Client: The target is an HTH gntR-type domain-containing protein: MKDDGRPLFLRIAEQVENSIVDGTLATEAQVPSTNELAAFHRINPATAAKGVNQLVTDGILYKKRGIGMFVAEGARERLLERRRESFARQYLAPLMAEADKLGLAADELKKMIDGWGDRT

The starting nanobody is: EVQLVESGGGLVQPGGSLTLSCAASGFTVSRYTMAWYRQAPGKKRELVAFIWGESNALYMDSVKGRFTISRDNAKNSVYLQMNSLRAEDTAVYYCAAFDSKSDELSWGQGTLVTVSS

Predicted starting complex, target first:
Amino acid sequence: MKDDGRPLFLRIAEQVENSIVDGTLATEAQVPSTNELAAFHRINPATAAKGVNQLVTDGILYKKRGIGMFVAEGARERLLERRRESFARQYLAPLMAEADKLGLAADELKKMIDGWGDRT
Amino acid sequence: EVQLVESGGGLVQPGGSLTLSCAASGFTVSRYTMAWYRQAPGKKRELVAFIWGESNALYMDSVKGRFTISRDNAKNSVYLQMNSLRAEDTAVYYCAAFDSKSDELSWGQGTLVTVSS
């Protein structure tokens, strides 16, 4: 587990989310129990439960009583949509701020973007 | 008695590949969540990957796309296929199994992987 200064429960949640996004965990796949996650990540069960419960609250996982937790239908799509929404804040907003400092007009940015695609 | 015996470690050049094996006795690997860990000199033992259910696996970001965890139920064994090896992959690799009755891990003795040119 990468220690990047974030709370452990968020890092647990992100690991599961990343595996759903890349297709490693399919719809309806069972997720390890909170006790298994706690043991494997060497953290207390309350921290593991907090991470997984966040995913249940977000509709990414659902619980089957007495059985465990499973990847909800539509989870990948919801995660991708969330990532698209955050894309603007994480990348576009800083881009526009720097362009403003450089005096780049929006039309020039569009031309740079169009030309960037031709390089790939 | 639960025993886990790792094998397959050795010296390999950067960019190379290696397959680690973990033979289990005293329990059936298909009924348990199994994992690989590694410990580099002077560092904490860290999770590498774990496998559960019929085909579910999770990987740490540092090895995702390069390592594959698998198991062979007929041989009661778990494997770690390591590709595109780097110097930072040098470590003692440990197999582990989750015991749901005790909520604790059982460990093997480890196998050394050295990645050096």

Consultant: All structures and binding effects here are computed predictions, not experimental measurements.

Client: Numbering sequentially along each chain, what does Tyr59→Glu + Phe98→Leu do to the nanobody?

Consultant: Tyr59 in CDR2 grazes target Gln15, while Phe98 in CDR3 lies against the target's helical Asn35, Glu36, Ala39 and Phe40. The modelled interface deteriorates. No reliable pose emerges, so neither change can be singled out.

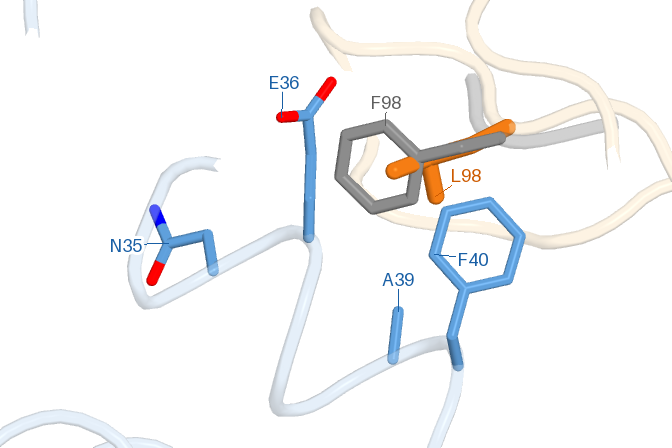
Phe98→Leu, with the old side chain gray, the new one orange, and target Asn35, Glu36, Ala39 and Phe40 blue. Each close-up shows one of several predicted models, with close polar atoms joined by dashes; only those that persist from model to model count as bonds in the text.

Client: And Tyr59→Ser + Phe98→Ile?

Consultant: Replacing the same two rings is again computed to be unfavorable. The placement is uncertain, leaving the cause open.

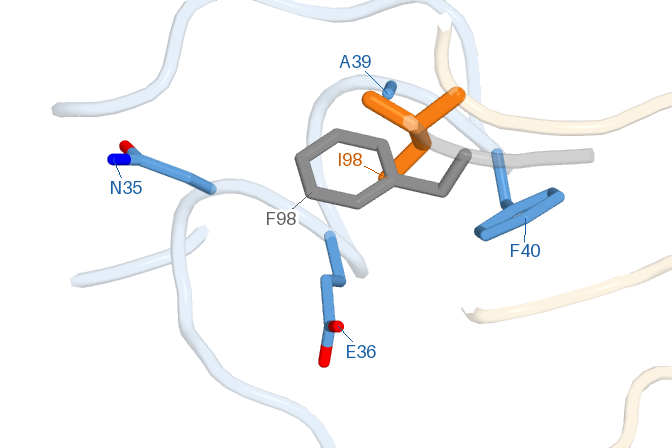
Phe98→Ile beside target Asn35, Glu36, Ala39 and Phe40.

Client: What about Phe50→Gln + Phe98→Val?

Consultant: Phe50 in CDR2 covers target Pro32, Leu37 and Phe40, sharing the last with binder Phe98. The pair is predicted to impair binding severely. There is no dependable pose, but polar glutamine plausibly suits that greasy patch poorly.

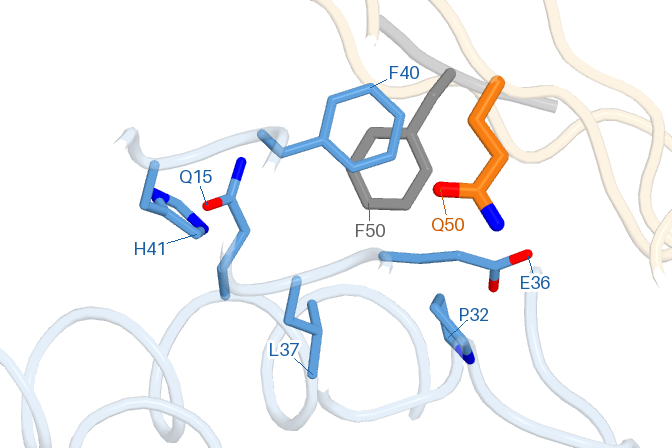
Phe50→Gln near target Pro32, Leu37 and Phe40.

Client: How does Thr33→Tyr + Phe98→Arg fare?

Consultant: Thr33 in CDR1 hydrogen-bonds to target Glu36 and touches Phe40, both also contacted by binder Phe98. The modelled interface deteriorates sharply, with no settled arrangement. The longer side chains may crowd the target helix.

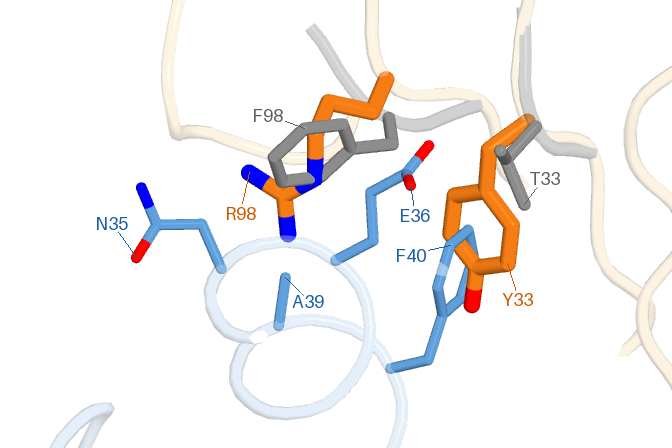
Thr33→Tyr + Phe98→Arg laid onto the earlier pose, near target Glu36 and Phe40.

Client: What happens with Leu58→Met + Asp103→Asn?

Consultant: Leu58 in CDR2 touches target Leu25, and Asp103 in CDR3 touches target Asn35. This variant is predicted to improve binding and becomes the current lead. Met58 meets target Gln15 instead, Asn103 keeps its partner, and binder Trp52 loses its packing against target Gln30. Methionine's flexible reach may help, as may removing a negative charge near target Glu36.

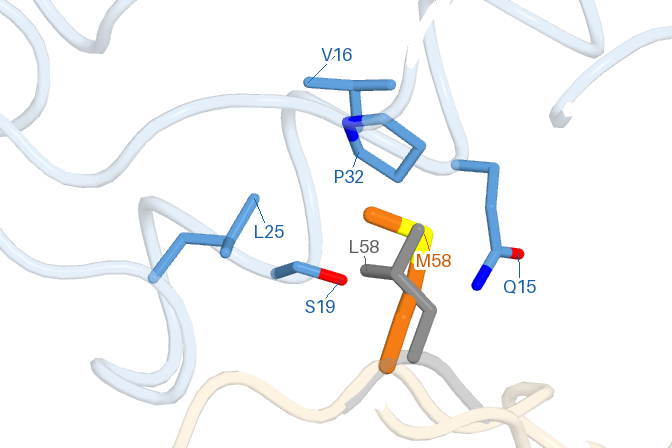
Leu58→Met among target Gln15, Val16, Ser19, Leu25 and Pro32.

Client: From there, Ala35→Phe + Ala57→Ser?

Consultant: Ala35 in CDR1 sits against target Phe40, and Ala57 in CDR2 skims target Thr24. The result is computed to be strongly unfavorable. No trustworthy pose shows why, though a ring may not fit in alanine's space.

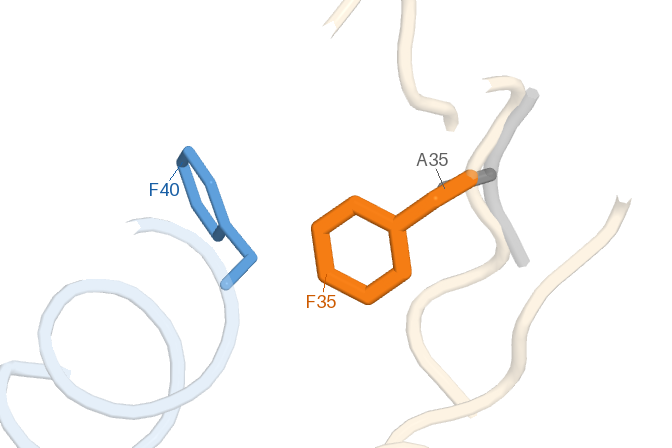
Ala35→Phe beside target Phe40.

Client: What of Ala57→Ser + Tyr59→Ala + Phe98→Tyr + Leu105→Val?

Consultant: The first two only brush target Thr24 and Gln15, whereas CDR3's Phe98 and Leu105 both meet target Phe40. The modelled interface deteriorates and the pose is unresolved. Disturbed packing around Phe40 is one possibility.

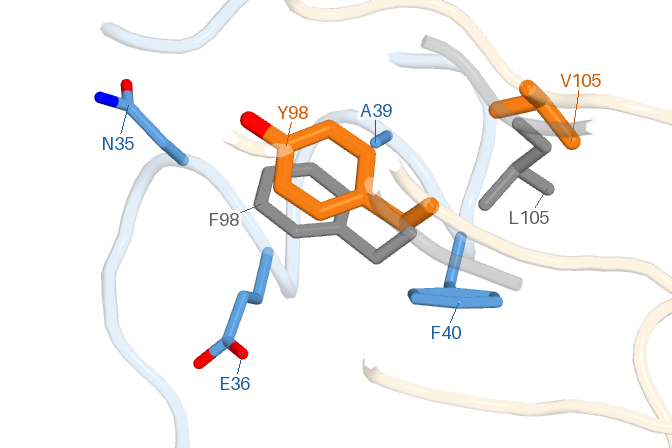
Phe98→Tyr + Leu105→Val near target Asn35, Glu36, Ala39 and Phe40.

Client: And Thr33→Ser + Glu54→Gly?

Consultant: Thr33 contacts target Glu36 and Phe40, while Glu54 in CDR2 has no lasting partner. The modelled interface improves, making this the current lead. Ser33 keeps the hydrogen bond to Glu36 and now nestles against both residues. Binder Leu47 gains target His41, and Met58 gains target Pro32. A smaller hydroxyl side chain may fit more closely, though glycine could help by freeing the loop or removing charge.

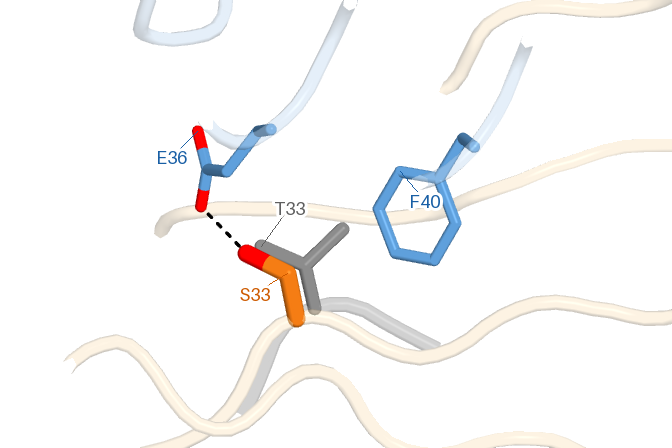
Thr33→Ser beside target Glu36 and Phe40.

Client: How about Ala35→Arg + Phe50→Pro + Asn56→Val + Asn103→Asp?

Consultant: Ala35 and Phe50 share target Phe40, Asn56 in CDR2 grazes target Ala29 and Gln30, and Asn103 touches target Asn35. The set is predicted to impair binding greatly. Without a credible pose, a buried arginine and a proline-distorted strand are only suspects.

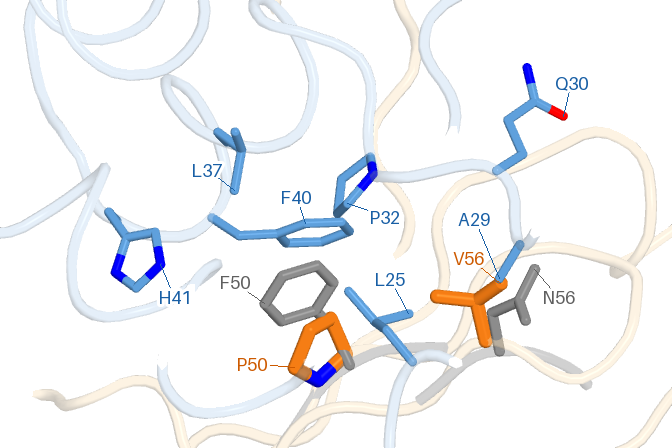
Phe50→Pro + Asn56→Val laid onto the earlier pose, near target Gln30, Pro32 and Phe40.

Client: What does Trp52→Thr + Gly53→Ile + Asn56→Thr + Phe98→Leu do?

Consultant: Trp52 in CDR2 covers target Leu25, Val31 and Pro32 and hydrogen-bonds to the Gln30 backbone. Gly53 has no stable contact, Asn56 skims that target loop, and Phe98 rests on the helix. The combination is computed to be favorable and becomes the current lead.

Thr56 now supplies the backbone bond and touches target Pro32. Thr52 meets target Pro32 and Glu36, and Ile53 brushes the latter. Leu98 retains target Glu36, Ala39 and Phe40. Met58 adds target Ser19 and Leu25, and binder Lys64 hydrogen-bonds to that serine, while binder Tyr37 and Asn103 lose their packing on target Phe40 and Asn35, respectively. Removing the bulky tryptophan may let CDR2 settle closer. Leu98 also appears in a losing variant, so it earns no separate credit.

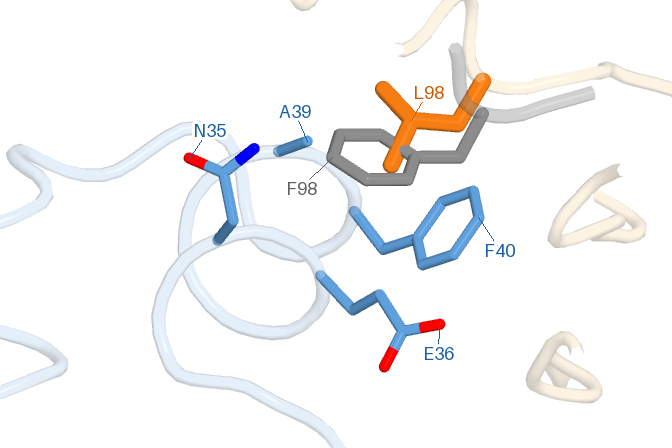
Phe98→Leu beside target Asn35, Glu36, Ala39 and Phe40.

Client: And Ser33→Leu + Leu105→Gln?

Consultant: Ser33 bonds to target Glu36, and both residues touch target Phe40. The modelled interface deteriorates badly. Leu33 keeps the packing but cannot make the hydrogen bond, while Gln105 leaves Phe40 to bond with target Arg42. Binder Met58 also loses target Ser19, and Leu98 loses Glu36. New contacts, including binder Asp61 with target Asn18, apparently cannot compensate.

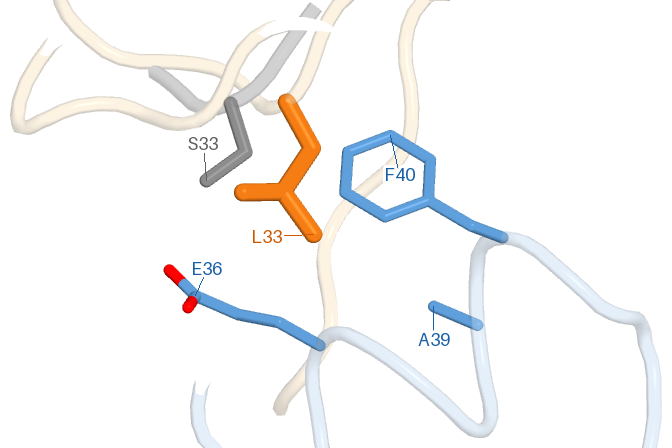
Ser33→Leu near target Glu36, Ala39 and Phe40.

Client: What about Ser33→Arg + Phe50→Leu + Thr56→Leu + Tyr59→His?

Consultant: Ser33 and Thr56 bond to target Glu36 and Gln30, Phe50 spans target Pro32 and Phe40, and Tyr59 grazes target Gln15. This is computed to be highly unfavorable. The pose is unclear, but losing both hydrogen-bonding hydroxyls could contribute.

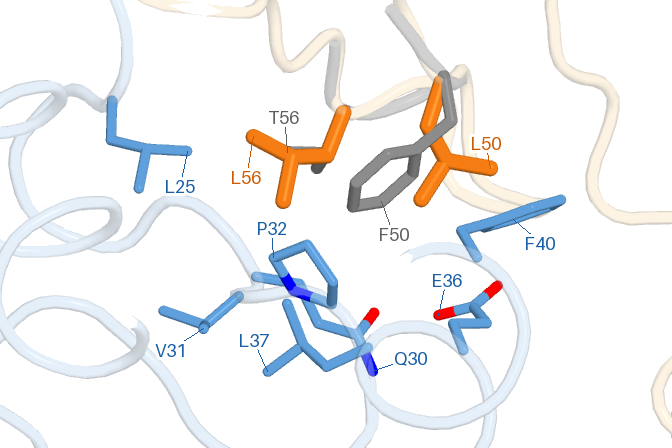
Phe50→Leu + Thr56→Leu laid onto the earlier pose, near target Gln30, Pro32 and Phe40.

Client: How does Ser33→Gly + Ala35→Gly + Thr52→Asn + Leu98→Pro fare?

Consultant: All four touch target Glu36, Phe40 or both. The variant is predicted to impair binding heavily and has no reliable placement. Glycine and proline may strip away packing and unsettle the nanobody's strands.

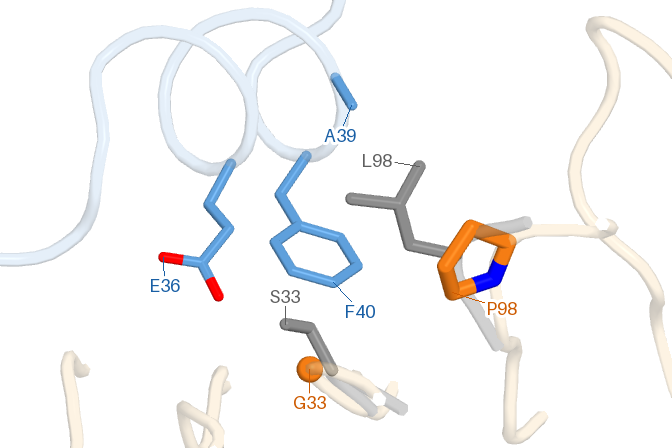
Ser33→Gly + Leu98→Pro laid onto the earlier pose, near target Glu36, Ala39 and Phe40.

Client: And Ser33→Asp + Phe50→Ile + Leu98→Asn + Leu105→Ile?

Consultant: These surround target Phe40, with Ser33 also bonding to target Glu36. The modelled interface deteriorates steeply, leaving no convincing pose. Aspartate might repel that glutamate, and asparagine would offer less hydrophobic cover.

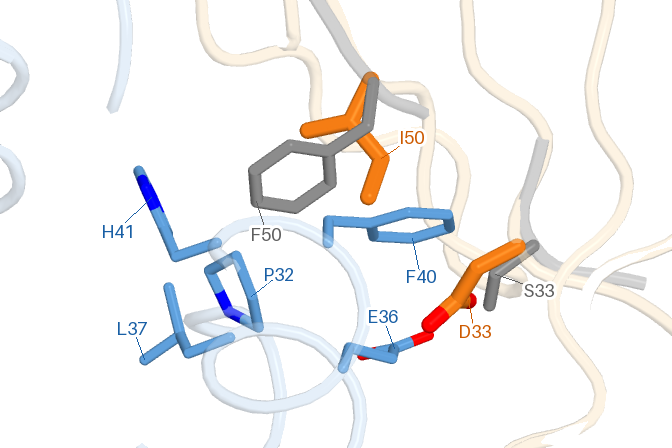
Ser33→Asp + Phe50→Ile laid onto the earlier pose, near target Pro32, Glu36 and Phe40.

Client: What of Met34→Ile + Phe50→Leu + Met58→Ser + Tyr59→Gln?

Consultant: Met34 in CDR1 and Tyr59 hardly reach the target. Phe50 bridges target Pro32 and Phe40, and Met58 stretches across target Gln15, Val16, Ser19, Leu25 and Pro32. The set is computed to be very unfavorable. Its contacts are uncertain, though serine seems too short and polar for that patch.

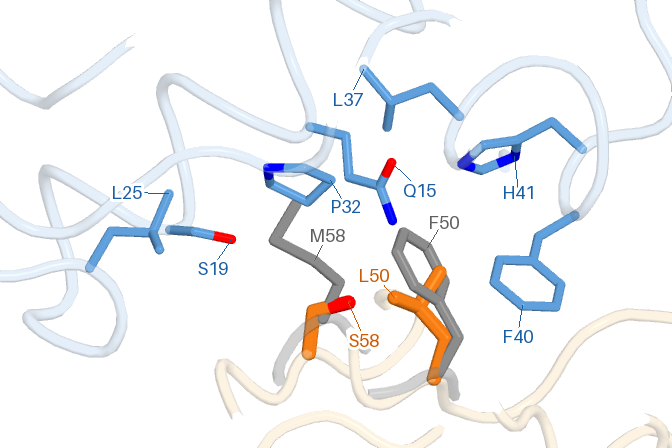
Phe50→Leu + Met58→Ser laid onto the earlier pose, near target Leu25, Pro32 and Phe40.

Client: And Phe50→Leu + Met58→Ile?

Consultant: The old side chains cover neighboring patches that meet at target Pro32. Replacing them is predicted to impair binding severely. Leu50 keeps only target Phe40, and Ile58 only target Leu25 and Pro32, although binder Tyr37 regains packing on Phe40 and Asp61 bonds to target Asn18. Both replacements are hydrophobic, so reach and shape probably matter too.

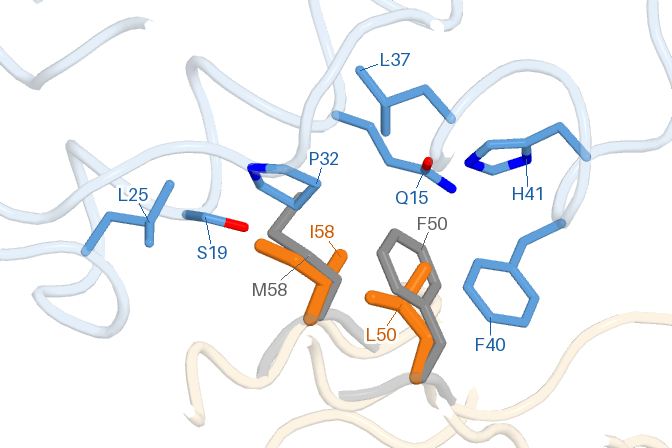
Phe50→Leu + Met58→Ile among target Gln15, Ser19, Leu25, Pro32 and Phe40.

Client: Which design comes out best?

Consultant: The current lead, carrying Thr33→Ser + Trp52→Thr + Gly53→Ile + Glu54→Gly + Asn56→Thr + Leu58→Met + Phe98→Leu + Asp103→Asn. Its interface is confidently modelled and greatly improves on the start.

Its sequence is: EVQLVESGGGLVQPGGSLTLSCAASGFTVSRYSMAWYRQAPGKKRELVAFITIGSTAMYMDSVKGRFTISRDNAKNSVYLQMNSLRAEDTAVYYCAALDSKSNELSWGQGTLVTVSS

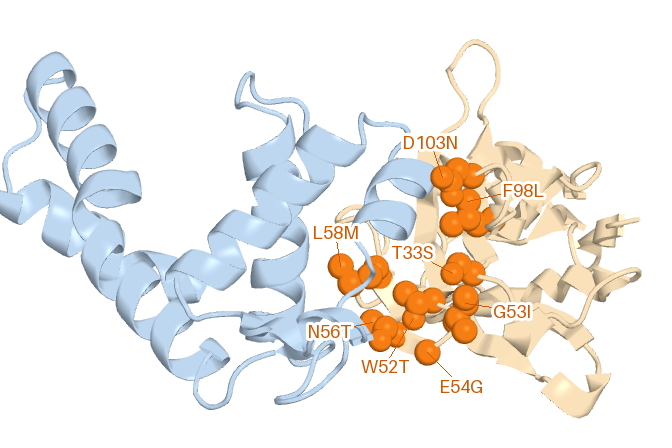
The final complex, with the target pale blue, the binder pale orange and the changed side chains as orange spheres.

Client: So what does this target want from a binder?

Consultant: The predictions favor a largely hydrophobic cradle for target Phe40, built from binder Ala35, Leu47, Phe50, Leu98 and Leu105, with framework Tyr37 bonding to its backbone. They favor small hydroxyl side chains at binder positions 33 and 56, for target Glu36 and the Gln30 backbone, alongside a compact Thr52. A long, flexible Met58 covers the patch around target Leu25, and framework Lys64 bonds to target Ser19 and forms a salt bridge with target Asp22.

They disfavor variants with bulk or charge at binder positions 33 and 35, without the ring at 50, with serine or isoleucine at 58, or with polar residues at 98 and 105. Every variant combines changes, so these individual preferences remain inferences.